# Reshaping a nanobody against a Wgr family protein

This site on a Wgr family protein from Gammaproteobacteria posed a problem of mixed chemistry. A helix, a neighboring strand and nearby loops set hydrophobic side chains among charged ones, so a binder had to cover greasy surface without leaving buried polar groups unpaired.

Target sequence: MSDRIQLEPKQGINLMQPWRWENETRWYEVELTQDLFGDWLLVRRWGGLHSRHHGKKTERVFDQHAGLAMVEKIDEERKARKPPYFRMNSKHQ

Starting nanobody (VHH): EVQLVESGGGLVQAGGSLRLFCAASGFTVEDYIMAWLRQAPGKRREWVADIYAIGATLYADSVKDRFTISRDNAKNTVSLQMNSLKPEDTAIYFCARLRSFAYPSGRIDDDSVEYWGQGTQVTVSS

Structure prediction before any mutation:
């Protein structure tokens, strides 16, 4: 049996995470991950760039599609904020 | 007006490869979730792959590691590279633009789609 059949990660998603947005004073991050039971979790964190204080929220999502759709919505919401956030894209290859 | 036009379908031997293209007009593919779905004779339409505005891609388990979705933002096209084709891949393949907030279910079905192409036939002979 070929051990290559045991490869499991979804293409692309690992190369994109965490998704990060910043404005002049604040940051926002999202990560989509699985727990040990295979449940999909959307983890969001946010805070001020010059502060150790930050928020965190973890919620279960139905699957990867639901998680990525939520990331899309978050991207739209961050860009629509006043002042707007901009997505940090230097982490991707 | 939004239009999606698929091409590249045809007849291919099992184990072969084929590349589908979807030309979009009326919008920028980079800004939307774009998907391929397929419908085999007598079967329900099923999701195959999607590509998100943020660049992430997902694949149905049945095509994972054989199919690759990509986009060419300069040509405003989405493509589906299909390798190691099987008779089970025989279907009409549809390009689709998905609604931007299809949750909480996350399931990709006809209700997830905002605009459809007309489809292109792929036939894989054994």
């Amino acid at each position: 049996m070929s051990d290559r059949i045991q490869l499991e990660p979804k293409q692309g998603i690992n190369l994109m995470q965490p998704w990060r947005w910043e404005n002049e004073t604040r940051w926002y991050e999202v990560e989509l991950t699985q727990d040990l039971f295979g449940d999909w979790l959307l983890v969001r964190r946010w805070g001020g760039l010059h502060s150790r204080h930050h928020g965190k929220k973890t919620e279960r999502v139905f699957d990867q599609h639901a998680g990525l759709a939520m990331v899309e919505k978050i991207d739209e919401e961050r860009k629509a904020r006043k002042p707007p956030y901009f997505r940090m894209n230097s982490k991707h290859q | 007006e939004v239009q999606l036009v698929e091409s590249g379908g045809g007849l291919v031997q099992a184990g072969g490869s084929l590349r589908l293209f979807c030309a979009a007009s009326g919008f920028t593919v980079e800004d939307y979730i774009m998907a391929w779905l397929r419908q085999a004779p007598g079967k329900r339409r099923e999701w195959v792959a999607d590509i998100y505005a943020i660049g992430a891609t997902l694949y149905a388990d049945s095509v994972k590691d054989r199919f690759t979705i990509s986009r060419d933002n300069a040509k405003n096209t989405v493509s589906l590279q299909m390798n190691s084709l099987k008779p089970e891949d025989t279907a009409i393949y549809f390009c689709a633009r998905l609604r931007s907030f299809a949750y909480p279910s996350g399931r990709i079905d006809d209700d997830s789609v905002e605009y459809w192409g007309q489809g292109t036939q792929v036939t894989v002979s054994s």

All structures and changes in binding were computed, not measured. Numbering runs sequentially along each chain and follows no antibody scheme. Residues belong to the binder unless identified as the target's.

In the starting model, Y52, I54, A56 and L58 of CDR2 lay along the target helix, with I54 also reaching target W19 and R87. Framework W47 and I108 of CDR3 met target H65, while I33 of CDR1 rested against target E72.

## Step 1: Y52W

There was reason to expect stronger binding with Y52W. The tyrosine had covered target L68 and E72, and tryptophan kept both while adding target H65 and A69. The binder shifted and I33 lost its packing on target E72, but the broader ring apparently repaid that loss by spanning more of the helix. W52 was carried forward.

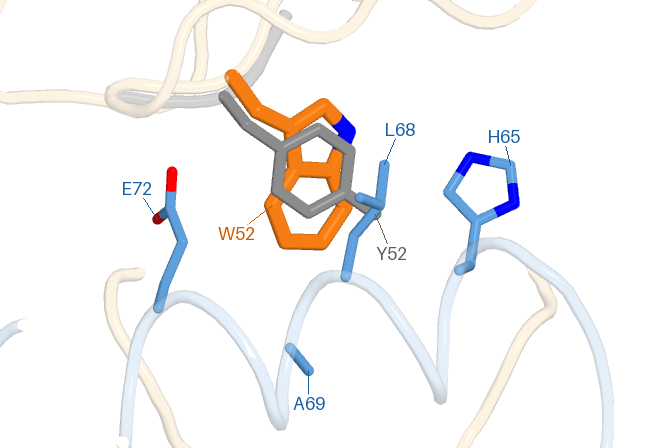
Y52W, with the old side chain in gray, the new one in orange, and target H65, L68, A69 and E72 in blue. These views use one predicted model apiece and draw its polar contacts as dashes; a bond that most other predictions lack is treated as absent in the text.

## Step 2: W52H+I54K+F101I

Applied to the best design so far, W52H+I54K+F101I was predicted to disfavor binding heavily. The variant could not be placed reliably. Histidine shrank the ring on the helix, lysine brought charge to a position facing target W19, V71 and R87, and F101 in CDR3 had only grazed target A69. The CDR2 changes were the likelier culprits, though neither was isolated.

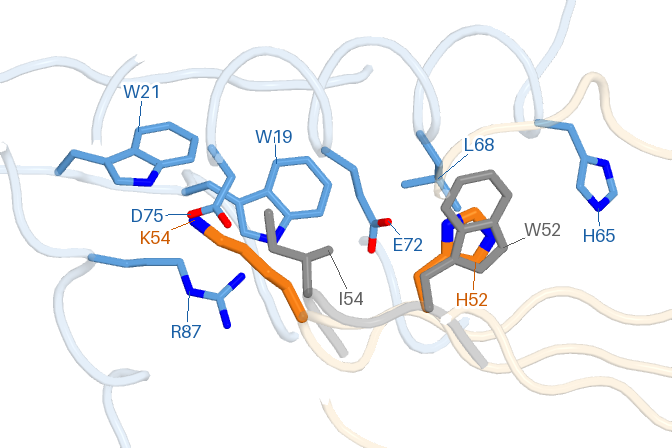
I54K and W52H laid onto the earlier pose, near target W19, H65, L68, E72 and R87.

## Step 3: W52Y+R99K+S112D

Under W52Y+R99K+S112D, the modelled interface became weaker. Returning to tyrosine gave up target H65 and A69, while CDR3 positions 99 and 112 made no lasting contact before or after. In the shifted pose, S105 met target F62 and the G106 backbone bonded to target D63, seemingly too little to make up for the lost indole.

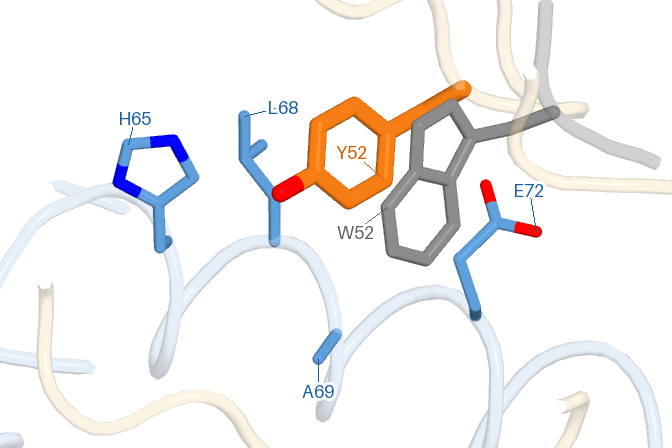
W52Y beside target H65, L68, A69 and E72.

## Step 4: I54Y+A56L+P104M

The complex bearing I54Y+A56L+P104M was predicted to be far looser than with the best design so far. No dependable pose emerged. I54 had fitted against target W19 and V71, and A56 against target I13 and L68, so enlarging both may have crowded CDR2. P104 in CDR3 had only brushed target F62 and A66.

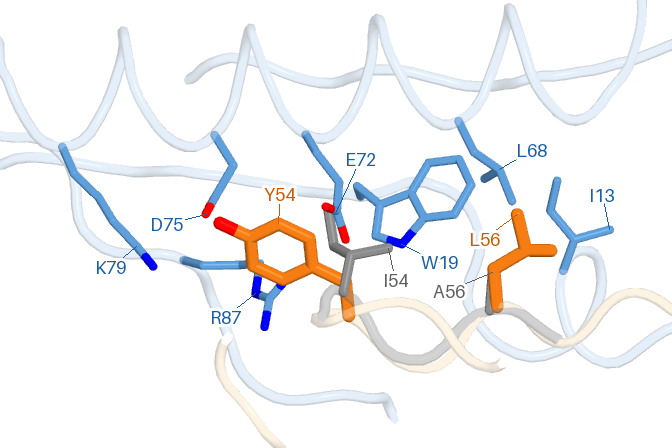
I54Y and A56L laid onto the earlier pose, near target I13, W19, L68 and E72.

## Step 5: W52V

W52V left the best design so far as much the better predicted binder. With this change alone, the model no longer settled on a convincing complex. A short, branched valine probably could not cover the stretch from target H65 to E72, suggesting that position 52 needed breadth as well as hydrophobicity.

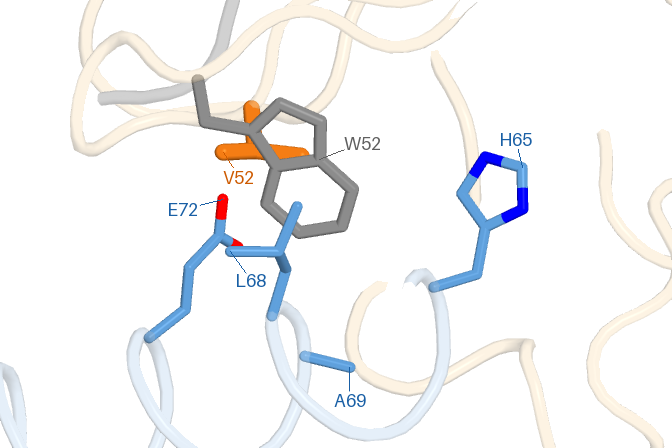
W52V beside target H65, L68, A69 and E72.

## Step 6: A53Y

A53Y was expected to make binding weaker. In CDR2, A53 had hydrogen-bonded to target E72 through its backbone. Tyrosine instead leaned on that glutamate and bonded to target D75, and the pose moved. The new side-chain contacts seemed a poor trade for the backbone bond.

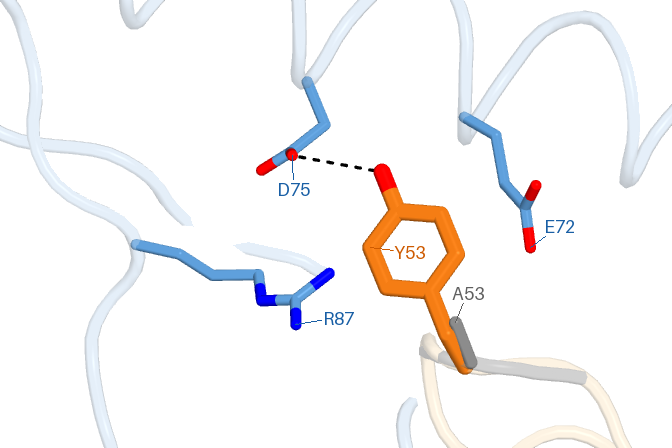
A53Y near target E72, D75 and R87, with the old binder laid onto the new pose.

## Step 7: D50A

D50A was computed to disfavor binding strongly. D50, at the start of CDR2, had formed a hydrogen bond with target H65, which alanine's methyl group could not supply. No trustworthy pose remained, suggesting that this histidine, surrounded by largely nonpolar binder side chains, needed a polar partner.

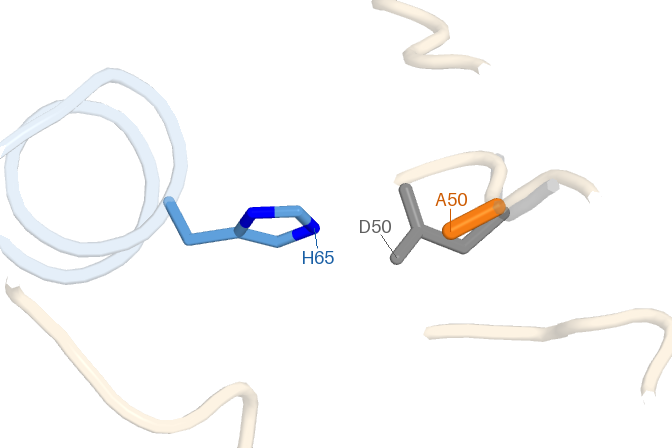
D50A laid onto the earlier pose, beside target H65.

## Step 8: D50W+G55A+A102Y

With D50W+G55A+A102Y, the predicted interface became far weaker. The binder's placement was uncertain, and the aspartate that paired with target H65 was again missing, which alone could account for the result. G55 in CDR2 had only skimmed target M16, and A102 in CDR3 had no regular contact, so their share was unknown.

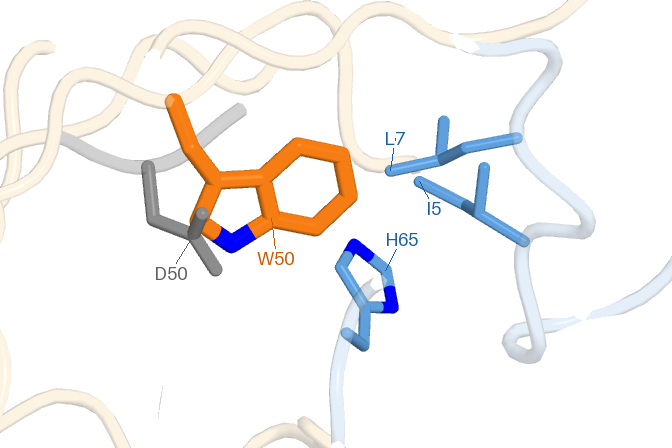
D50W near target I5, L7 and H65.

## Step 9: I54Y

The complex carrying I54Y was predicted to be much looser. Isoleucine had nestled among target W19, V71, E72 and R87, with its backbone bonded to the glutamate. Tyrosine yielded no reliable pose, probably because its ring was too large for that space. This change could by itself have explained step 4.

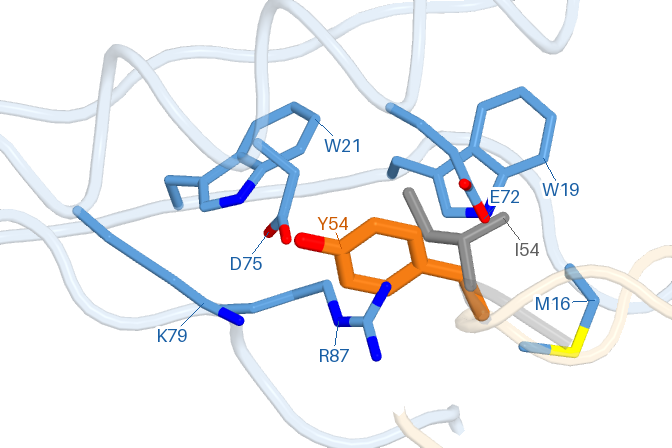
I54Y laid onto the earlier pose, near target W19, W21, E72, D75 and R87.

## Step 10: I33L

Against I33L, the best design so far remained the better binder in the prediction. I33 had retained only a faint touch on target E72, and leucine made no stable contact. The pose shifted and W47 lost its packing on target H65, hinting that this CDR1 residue helped position its neighbors.

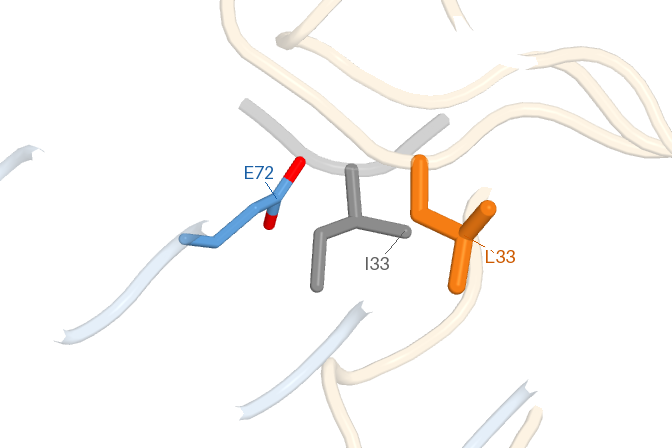
I33L near target E72.

## Step 11: S105R

There was reason to expect that S105R strengthened binding. This CDR3 serine had scarcely reached target H65, whereas arginine lay against target F62 in an adjusted pose. Arginine's long chain and flat, charged tip suit aromatic rings, which plausibly explained the gain. R105 joined W52 in the best design so far.

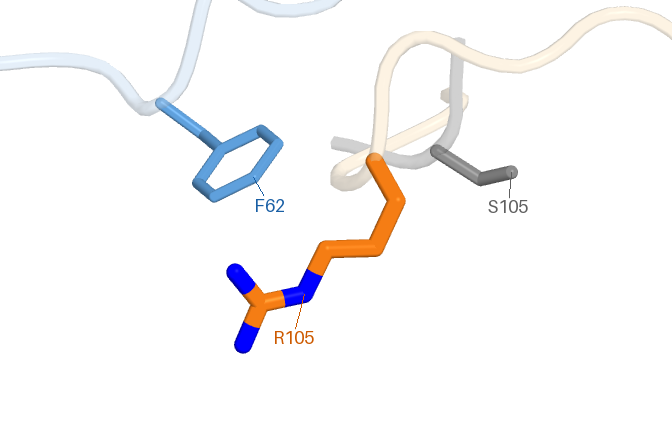
S105R beside target F62.

## Step 12: W52Y+I54V+Y103P

Applied to that design, W52Y+I54V+Y103P disfavored binding in the model. Tyrosine again surrendered target H65 and A69, although I33 regained target E72 as the binder moved. Valine kept the contacts of isoleucine, adding a backbone bond to target W19 and packing on target D75, while P103 in CDR3 just reached target A69. As in step 3, losing tryptophan seemed the main cost.

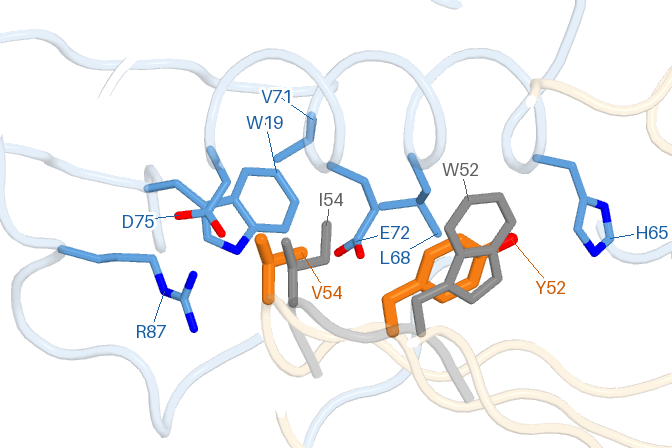
I54V and W52Y near target W19, H65, L68, E72 and D75.

## Step 13: D50I+I54A+R105L

Under D50I+I54A+R105L, the computed interface became much weaker. No credible pose was found. The changes removed the hydrogen-bond partner of target H65, cut back the side chain against target W19 and V71, and replaced the arginine on target F62. Any might have hurt, but step 7 made the loss of D50 a strong suspect.

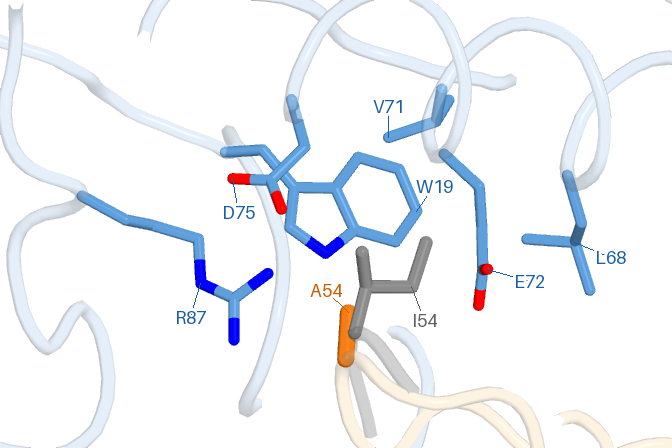
I54A laid onto the earlier pose, near target W19, V71, E72 and R87.

## Step 14: A53W+L58I+R105K

The complex with A53W+L58I+R105K was predicted to be looser. W53 spread over target E72, D75 and R87, but the pose shifted and positions 53 and 54 both lost their backbone bonds to target E72, recalling step 6. I58 preserved the contacts with target Q64, H65 and L68, while K105 only brushed target F62 and D63. Both the bulk at 53 and the lighter contact at 105 may have contributed.

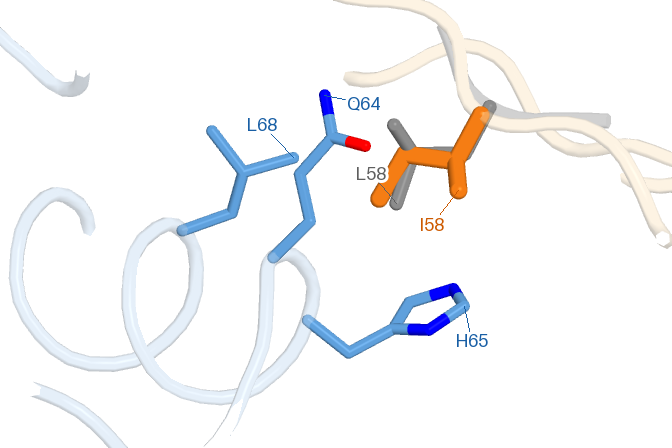
L58I beside target Q64, H65 and L68.

## Step 15: I54V+T57L+S100K

With I54V+T57L+S100K, the best design so far was outperformed in predicted binding. V54 again added a backbone bond to target W19 and contact with target D75. T57 in CDR2 and S100 in CDR3 had lacked steady partners. Now L57 lay along target Q6, L7 and E8, pairing backbone to backbone with the glutamine, and K100 formed a salt bridge with target E76.

In the new pose, the A53 backbone also bonded to target R87. The gain probably came from this wider footprint, though no single change could claim it. All three were carried forward.

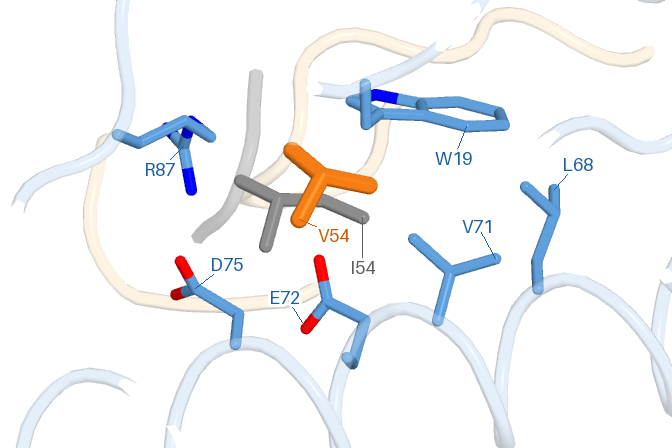
I54V among target W19, V71, E72, D75 and R87.

## Step 16: L57P

L57P was expected to make binding far weaker. The variant had no well-defined pose. Proline lacks an amide hydrogen and constrains the chain, so it probably disrupted the backbone pairing with target Q6, besides removing leucine's packing along that loop.

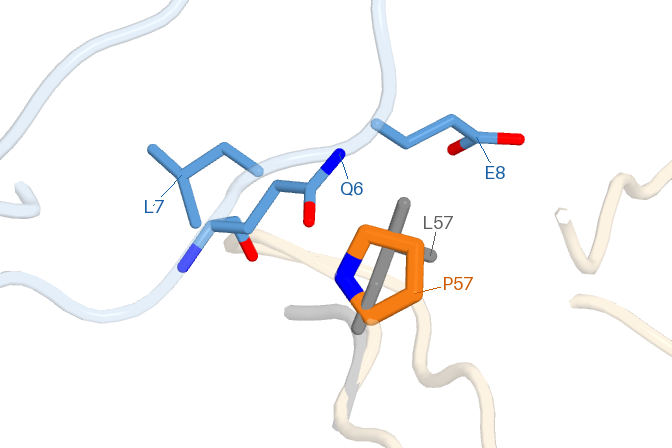
L57P laid onto the earlier pose, beside target Q6, L7 and E8.

## Step 17: Y103P+R107P+D111E

Y103P+R107P+D111E was predicted to disfavor binding sharply. P103 sat more firmly on target A69 than tyrosine had, P107 lost arginine's light touch on target D63, and position 111 stayed out of contact. The pose moved and the G106 backbone lost its bond to target H65, perhaps because the prolines distorted CDR3.

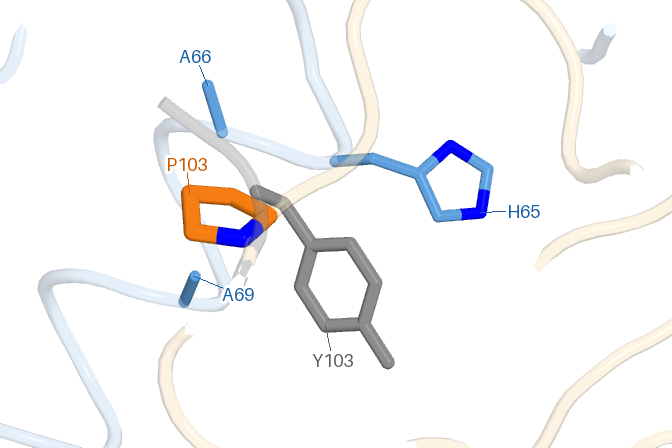
Y103P near target H65, A66 and A69.

## Step 18: K100H

Under K100H, the modelled interface became far weaker. Histidine still hydrogen-bonded to target E76, but the salt bridge was gone. Because histidine is shorter and mostly uncharged at neutral pH, this single change suggested that lysine's charge and reach mattered.

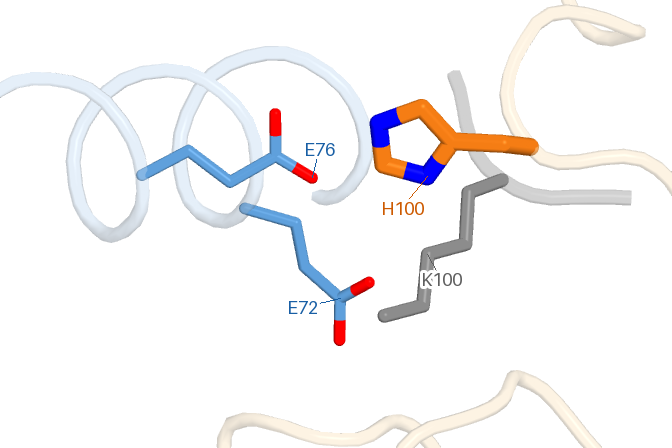
K100H near target E72 and E76.

## Step 19: D109T

The complex bearing D109T was predicted to be about as tight as with the best design so far. Neither side chain at this CDR3 position engaged the target consistently, which fitted the neutral result. D109 was retained.

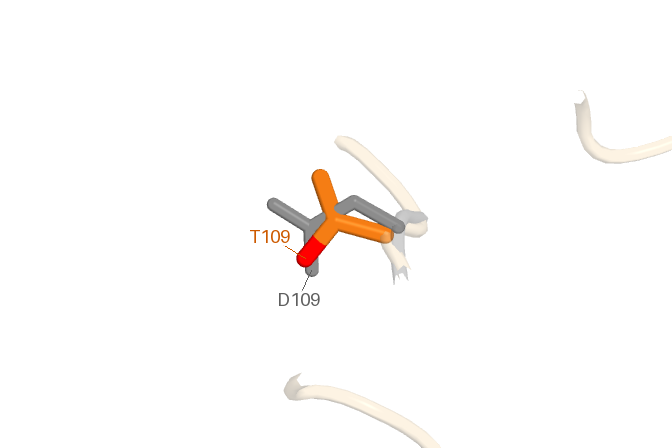
D109T, with no target residue close enough to be drawn.

## The final design and what the target wanted

The best design overall came from step 15 and carried Y52W+I54V+T57L+S100K+S105R. Its predicted binding was far better than that of the start, although its interface was modelled with only moderate confidence.

Final sequence: EVQLVESGGGLVQAGGSLRLFCAASGFTVEDYIMAWLRQAPGKRREWVADIWAVGALLYADSVKDRFTISRDNAKNTVSLQMNSLKPEDTAIYFCARLRKFAYPRGRIDDDSVEYWGQGTQVTVSS

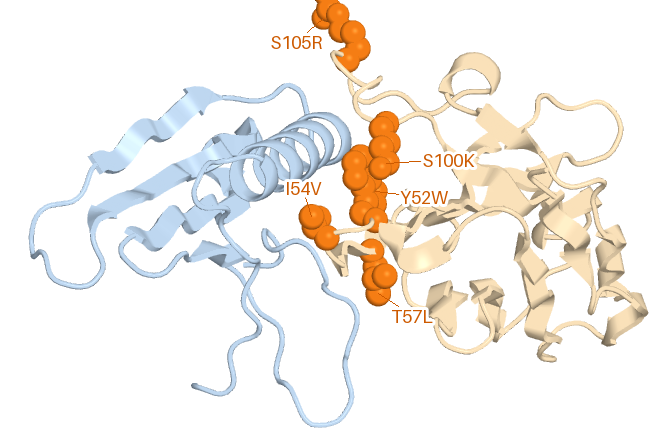
The final complex, with the target in pale blue, the binder in pale orange and side chains that differ from the start as orange spheres.

The predictions favored an interface built around CDR2. Along the target helix, this meant a broad tryptophan at 52, an aspartate at 50 to bond with target H65, and hydrophobic support from W47, L58 and I108. A small alanine at 53 and a compact, branched residue at 54 kept the backbone bonded to target E72, while leucine at 57 suited the target's N-terminal loop.

In CDR3, the predictions favored lysine at 100 opposite target E76. Arginine at 105 also helped when introduced, although its packing on target F62 was not among the final model's main contacts.

They argued against smaller side chains at 52, large aromatics at 53 or 54, and losing the aspartate at 50 or the charge at 100. They also disfavored leucine at 33, and prolines in or beside stretches of backbone that bonded to the target.